User: The target is the HicB-like antitoxin domain-containing protein of a bacterial toxin-antitoxin system.

Target sequence: MTHYIAIIEEAGPEFAVGVWFPDLPGCVSAGDDVDEALRNAPEALALYLEEVEQEGKPLPKPRTLTELKADPEAAEDIRNYIVALIEYPARAHAAE

Starting minibinder, 94 residues: GSRLEILRIRFNPSDHPREYRRVQALFEEAGGTLEVRKEEDGVFVFKITLPLDPKYQELAEEAVKAFFKLVGLDLGRVLERVLEFFREAVKAAQ

Folding the sequences together gives this model.
Amino acid sequence: MTHYIAIIEEAGPEFAVGVWFPDLPGCVSAGDDVDEALRNAPEALALYLEEVEQEGKPLPKPRTLTELKADPEAAEDIRNYIVALIEYPARAHAAE
Amino acid sequence: GSRLEILRIRFNPSDHPREYRRVQALFEEAGGTLEVRKEEDGVFVFKITLPLDPKYQELAEEAVKAFFKLVGLDLGRVLERVLEFFREAVKAAQ
């Protein structure tokens, strides 16, 4: 079972809440509030990783929080934003 | 190679058809694509491809910025992180 760290940004009441994954740079989800953005995050993650697998590529390494803190930019995000651990459950929902 | 980005969001392109088409054309000019698939209850999945080619990098970044502005994600770290990773991917592909 594989988990990836996600960063959640609330930019303000007139903007969507954004979610990105330091180890999956093209994987983004969003919502009108944090709850919706977090509900969308596992599905965005699954879609991204299924594309990686369909291309025959290995899944990106899910760095731990400790490893991400050694990366200056990720460390800044971890200090300043909500952090969540998002599971990639193979076949947890009907994809395709 | 191309760089894939996937965004799952409650944004309906049909609410802004001219602007969506303009943004889609920007991706095409950059050698990439912007595709969309409707899911349930107003949720849409957008798939972006971009070449990892410095020749098109400035135009590709313009397209990404325009898309994030259209969907309401153009302020803050999400856009910055996406652009930063794209820049590093182009550099790494050299």
């Amino acid at each position: 079972m594989t988990h990836y760290i996600a960063i959640i940004e609330e930019a303000g009441p007139e903007f969507a809440v954004g979610v990105w994954f330091p180890d999956l740079p093209g994987c983004v989800s969003a919502g009108d509030d944090v709850d919706e953005a977090l509900r969308n995050a596992p599905e965005a993650l699954a879609l991204y990783l299924e594309e990686v697998e369909q291309e025959g590529k290995p899944l990106p390494k899910p760095r731990t929080l400790t490893e991400l803190k050694a990366d200056p930019e990720a460390a800044e995000d971890i200090r300043n934003y909500i952090v969540a651990l998002i599971e990639y459950p193979a076949r947890a929902h009907a994809a395709e | 190679g191309s760089r894939l980005e996937i965004l799952r969001i409650r944004f309906n392109p049909s609410d802004h058809p001219r602007e969506y088409r303009r943004v889609q054309a920007l991706f095409e000019e950059a050698g990439g694509t912007l595709e969309v698939r409707k899911e349930e209850d107003g949720v849409f999945v957008f798939k972006i491809t971009l070449p990892l080619d410095p020749k098109y990098q400035e135009l590709a970044e313009e397209a990404v910025k325009a898309f994030f502005k259209l969907v309401g994600l153009d302020l803050g770290r999400v856009l910055e992180r996406v652009l930063e990773f794209f820049r590093e991917a182009v550099k790494a592909a050299q």

Where does the binder sit?

Expert: Its first strand pairs with the target's backbone at G26, V28 and A30, beside the target helix bearing E43, L47, Y48 and E51. Its third helix and the preceding loop cover target E9, F15 and W20. All structures here are computer models, and all binding effects are predicted from them, not measured.

User: Each step is compared with the incumbent, the best design so far. Binder V78 rests on target G18, W20 and V28. Does V78Y make the predicted binding firmer?

Expert: No, less firm. The variant has no reliable modelled placement, so its contacts are unknown. Tyrosine is probably too large for the space valine fills.

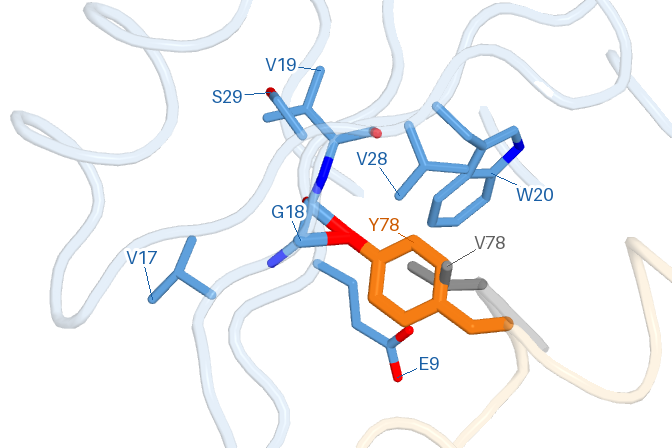
V78Y, with the old side chain gray, the new one orange, and target residues including G18, W20 and V28 blue. Each close-up shows one of several predicted models, with close polar atoms joined by dashes; some don't hold up in repeat predictions, and the text doesn't count them.

User: Binder I6 pairs with the target's backbone and touches its L47, Y48 and E51. Is I6R predicted to be better, worse or tied?

Expert: Worse. No dependable binding arrangement emerges. A long, charged side chain may be costly to bury against target L47 and Y48.

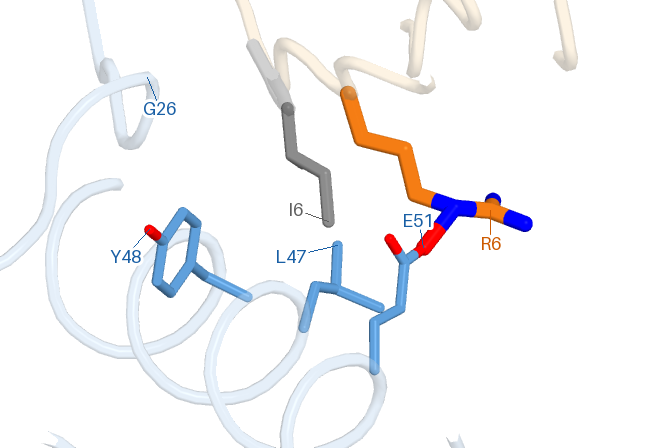
I6R beside target L47, Y48 and E51.

User: Binder R3 leans on target P25. Would dropping R3E mean missing a better binder?

Expert: No, predicted binding is about the same. Glutamate only grazes target P25, and the tolerated reversal suggests charge matters little here.

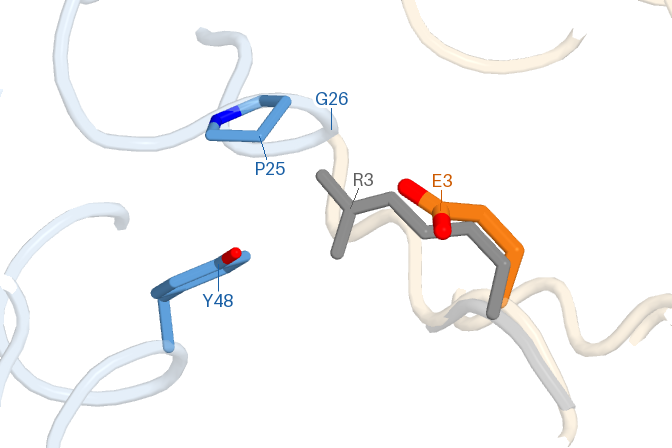
R3E near target P25 and G26.

User: Binder V82 hardly reaches target V28. Is V82F expected to hold the target more firmly?

Expert: No, just as firmly. The ring meets target G26 while binder I6 loses target E51, with no apparent net benefit.

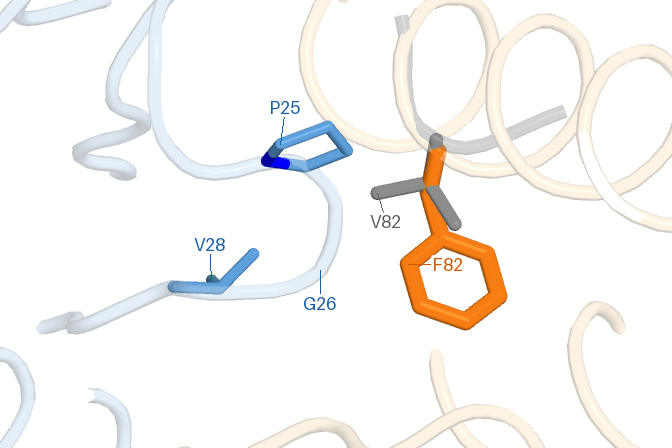
V82F with target P25, G26 and V28.

User: Binder I9 sits against target A30. How would you tag I9Y?

Expert: Far better in the prediction, so it becomes the incumbent. Tyrosine covers target A16, A30 and G31 and hydrogen-bonds to target D32. Binder G72 also gains a backbone hydrogen bond with target A16. A broad ring with a polar tip likely suits these small residues bordered by an acid.

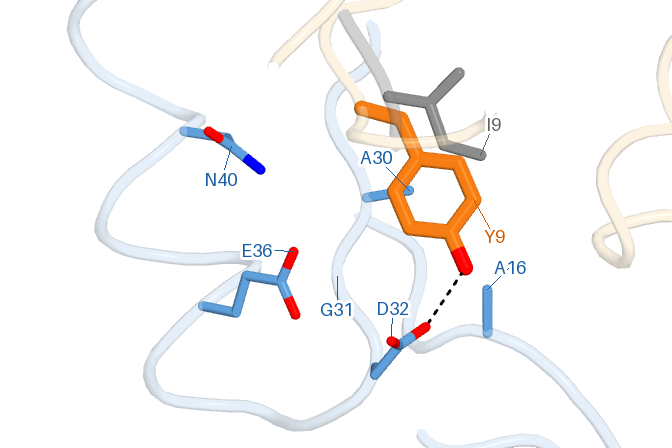
I9Y among target A16, A30, G31 and D32.

User: Binder E5 touches target G26, binder I6 meets target Y48, and binder Y9 reaches target D32. Would skipping E5Q/I6Q/Y9M forfeit a gain?

Expert: No, predicted binding falls sharply. Binder Q5 still touches target G26, but Q6 loses the backbone pairing, and M9 retains only target A30. Weaker pairing and the missing ring could both contribute, though this step cannot separate them.

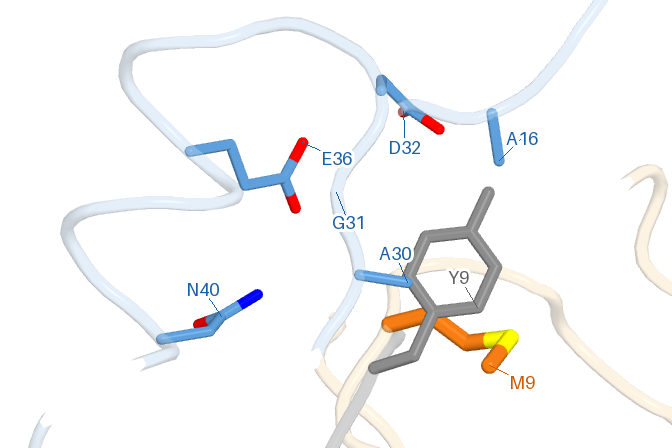
Y9M with target A16, A30 and D32.

User: Binder Y9 and L73 both contact target A16 and A30, while binder R77 forms salt bridges with target E76 and D77. Does Y9R/L73K/R77L tighten the modelled binding?

Expert: No, it is far weaker, with no trustworthy placement. Adding charges at a nonpolar patch while removing salt bridges is a plausible cause, but no single mutation can be blamed.

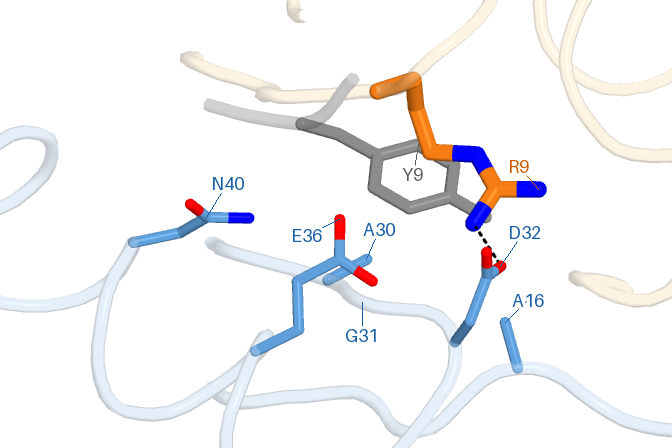
Y9R near target A16, A30 and D32.

User: Binder D74, in the loop before the third helix, just brushes target F15. Better, worse or tie for D74P?

Expert: Better, as computed, and it joins I9Y in the incumbent. Proline lies against target E9, A11 and F15, although binder L75 loses its contact with that phenylalanine. Closer packing may help, as may removing a negative charge near target E9.

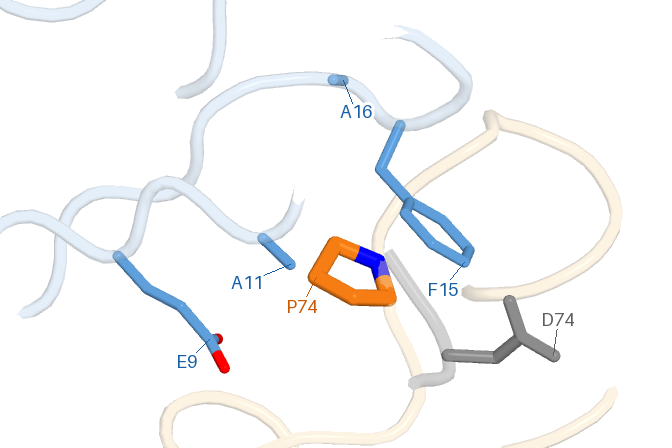
D74P beside target E9, A11 and F15.

User: Binder R3 now only skims target P25 and G26. I'm tempted to drop R3F. Would I miss a better binder?

Expert: Yes, keep it: predicted binding improves, and the incumbent takes it on. Phenylalanine settles on both target residues, and binder F85 gains contact with target P22. Aromatic rings often stack well on proline, which may explain the gain.

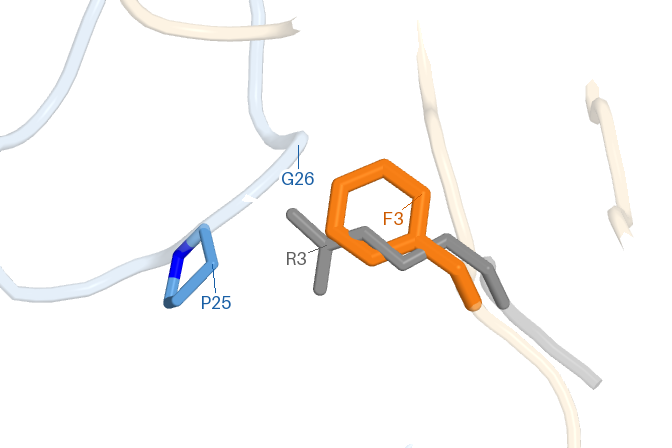
R3F at target P25 and G26.

User: Binder I6 still rests on target Y48 within the paired strand. Is I6K predicted to grip more firmly?

Expert: No, less firmly. Lysine keeps the pairing, contacts target L47 and Y48, and even hydrogen-bonds to that leucine's backbone. As with arginine, the cost of partly burying a charge probably outweighs any added contact.

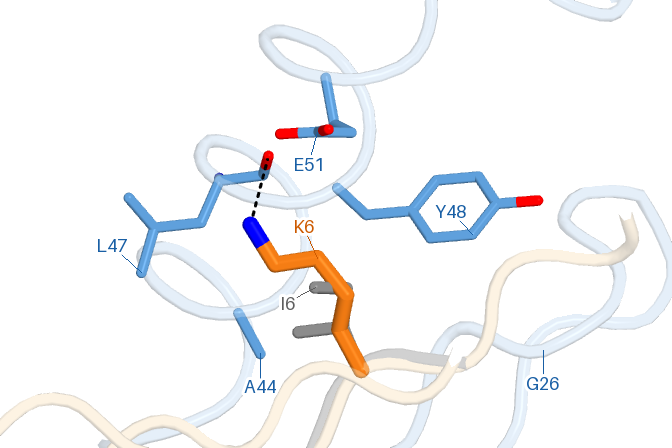
I6K with target G26, L47 and Y48.

User: Binder E5 touches target G26, binder V78 and R81 share target W20, and R81 also forms a salt bridge with target E73. What tag does E5Y/V78S/R81A get?

Expert: Worse, by a large predicted margin. Binder Y5 stays on target G26. Serine adds a hydrogen bond to target E9 but loses target G18 and V28, and alanine gives up the salt bridge. Thinner packing around target W20 may be responsible, though the individual effects are unresolved.

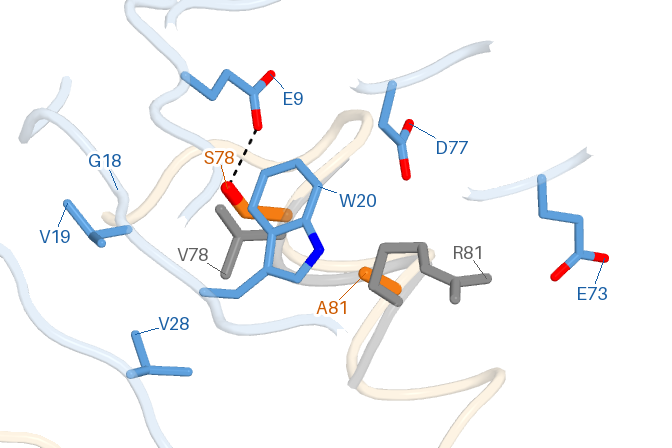
V78S/R81A around target E9, W20, V28 and E73.

User: Binder R8 hydrogen-bonds to target N40 and lies along target E43 and A44. Would discarding R8A lose an improvement?

Expert: No, it is expected to bind about equally, so the incumbent stands. Alanine keeps contact with target A44 and the backbone bonds to target V28 and A30. The backbone seems to do the important work here.

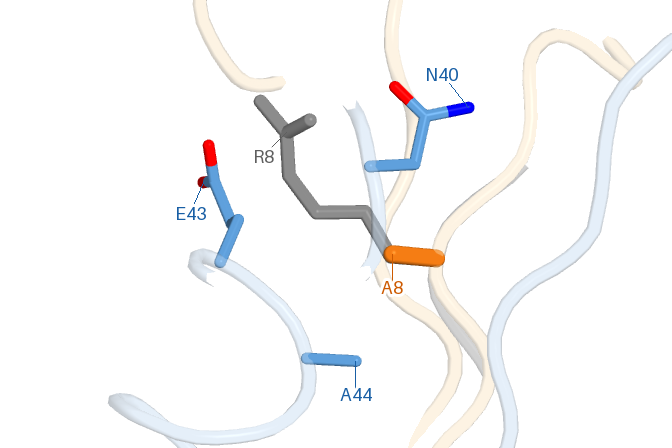
R8A beside target N40, E43 and A44.

User: Binder K47 makes a salt bridge with target E51. Does K47R strengthen the computed binding?

Expert: No, it stays level. Arginine makes the same bridge, so either positive side chain appears adequate.

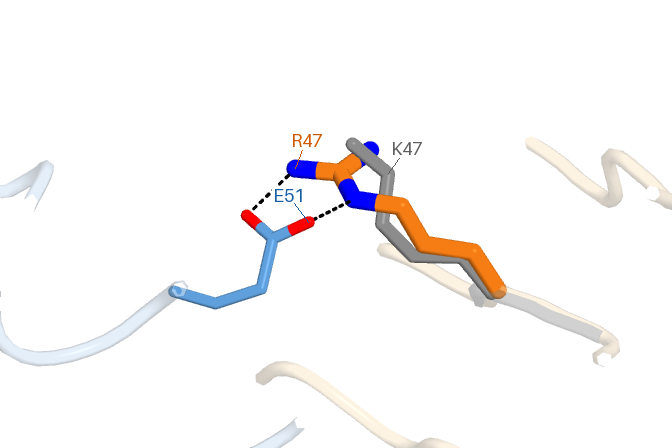
K47R with target E51.

User: Binder P74 lies against target A11 and F15. Is P74R better, worse or a tie?

Expert: A predicted tie, so proline stays. Arginine contacts the same two residues. This suggests the earlier gain comes from replacing aspartate with a side chain that packs here, rather than from proline's rigidity.

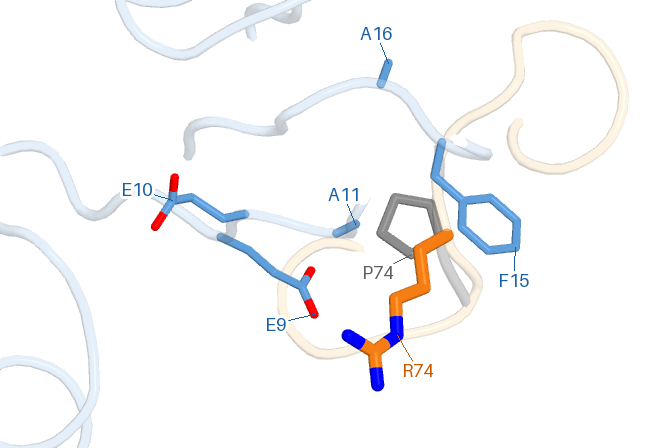
P74R near target A11 and F15.

User: Binder F3 covers target P25 and G26. If I leave out F3I, do I miss a stronger binder?

Expert: No, drop it: modelled binding declines. Isoleucine makes no lasting target contact, binder R77 loses target W20, and binder F85 loses target P22. Being hydrophobic is apparently not enough, and the ring's reach and flat face probably matter.

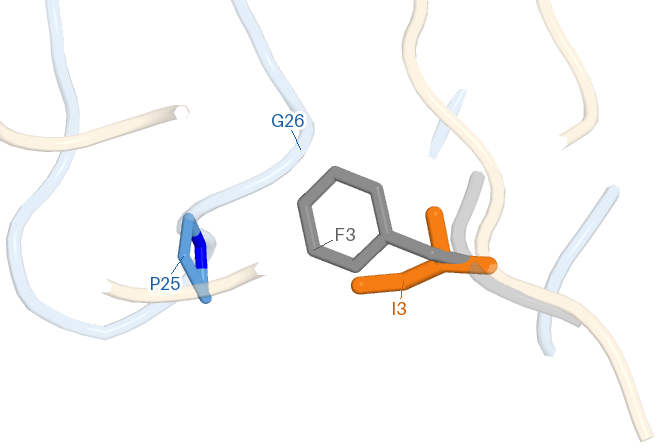
F3I beside target P25 and G26.

User: Binder E5 contacts target G26, binder R8 bonds to target N40, and binder R37 scarcely meets target L47. Is E5L/R8A/R37I predicted to bind more firmly?

Expert: Yes, more firmly, and all three enter the incumbent. Leucine stays on target G26, alanine keeps the strand pairing, and isoleucine rests on target L47. Binder K38 also gains a salt bridge with target E43. Since R8A alone ties, the added nonpolar character at binder positions 5 and 37 is a likely contributor, but neither is tested alone.

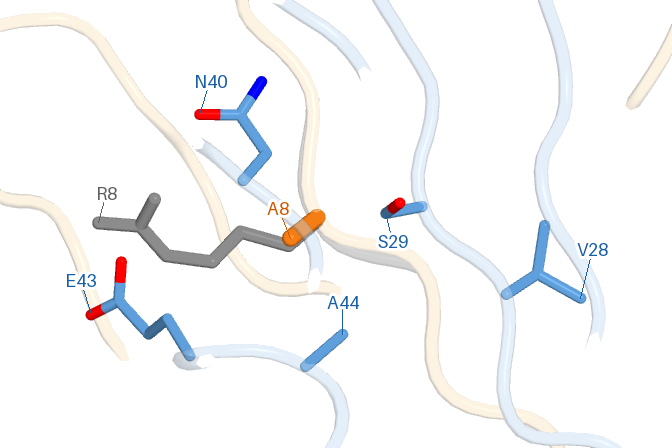
R8A with target V28, N40, E43 and A44.

User: Binder F85 sits on target P22 and P25. Which tag fits F85G?

Expert: A tie in the prediction, and the incumbent is unchanged. Glycine keeps only a faint contact with target P25. The contacts do not explain why losing a whole ring costs so little.

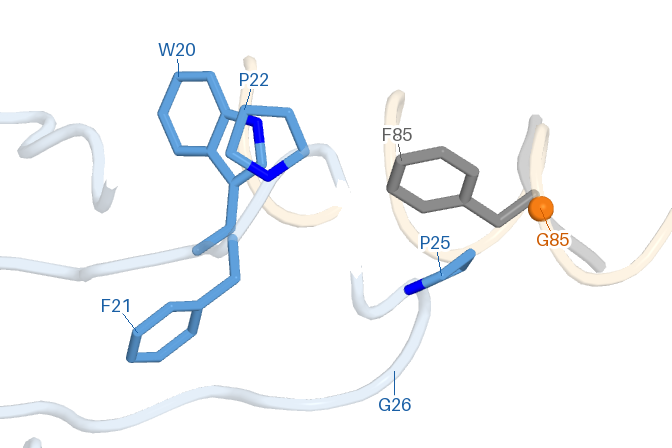
F85G near target P22 and P25.

User: Binder K38 touches target L47 and pairs its charge with target E43. Would passing over K38W sacrifice a better binder?

Expert: No, computed binding is much the same. Tryptophan touches both residues and replaces the salt bridge with a hydrogen bond, which seems an even trade.

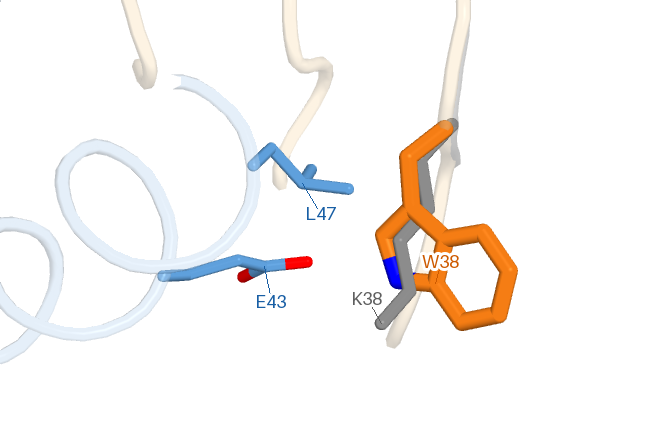
K38W beside target E43 and L47.

User: Binder V78 nestles among target G18, W20 and V28, with a backbone hydrogen bond to target E9. Is V78T expected to bind more firmly?

Expert: No, just as firmly, so valine stays. Threonine keeps target W20 and adds a hydrogen bond to target E9, but loses target G18 and V28. Its valine-like size probably fits where tyrosine's does not, and the new bond may offset the lost packing.

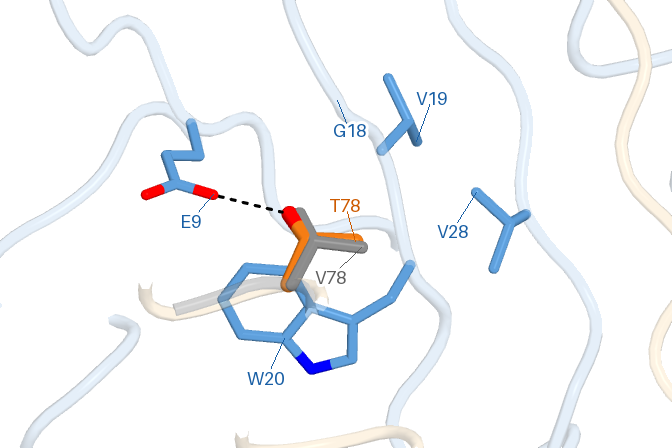
V78T among target E9, G18, W20 and V28.

User: Which design ranks best overall?

Expert: The one carrying R3F/E5L/R8A/I9Y/R37I/D74P. It is predicted to bind far better than the start, and its interface is modelled with confidence.

Final sequence: GSFLLILAYRFNPSDHPREYRRVQALFEEAGGTLEVIKEEDGVFVFKITLPLDPKYQELAEEAVKAFFKLVGLPLGRVLERVLEFFREAVKAAQ

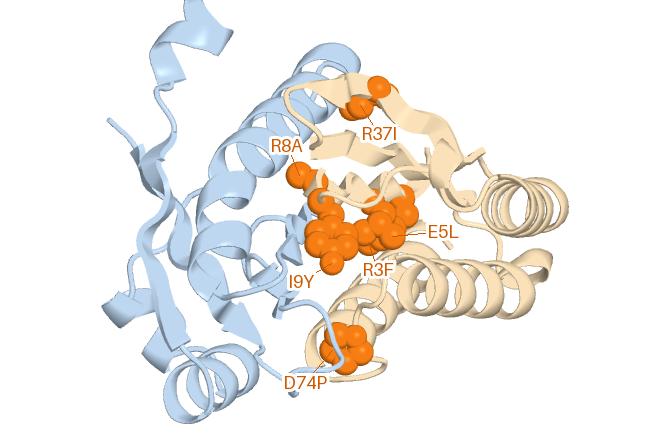
The final complex, with the target pale blue, the binder pale orange, and side chains that differ from the start as orange spheres.

User: What does this target want from a binder?

Expert: The predictions favor a first strand paired with target G26, V28 and A30, with an aromatic residue near each end. Binder F3 covers target P25, while binder Y9, the largest single gain, spans target A16, A30 and G31 and bonds to target D32. Between them, binder position 6 does best with isoleucine among the residues tried, and alanine suffices at position 8. Nonpolar residues at binder positions 5 and 37 are favored as part of a combination.

Along the binder's loop and third helix, the predictions prefer proline or arginine to aspartate at position 74, and compact valine or threonine at 78. Binder R77 and R81, which lie on target W20 near acidic residues, are sensible to retain, although the evidence comes only from combined mutations. Binder positions 38, 47, 82 and 85 tolerate the substitutions tried.

The predictions argue against a positive charge at binder position 6, a bulky ring at 78, giving up the ring at 3, and combinations that remove Y9 or shrink the side chains covering target W20.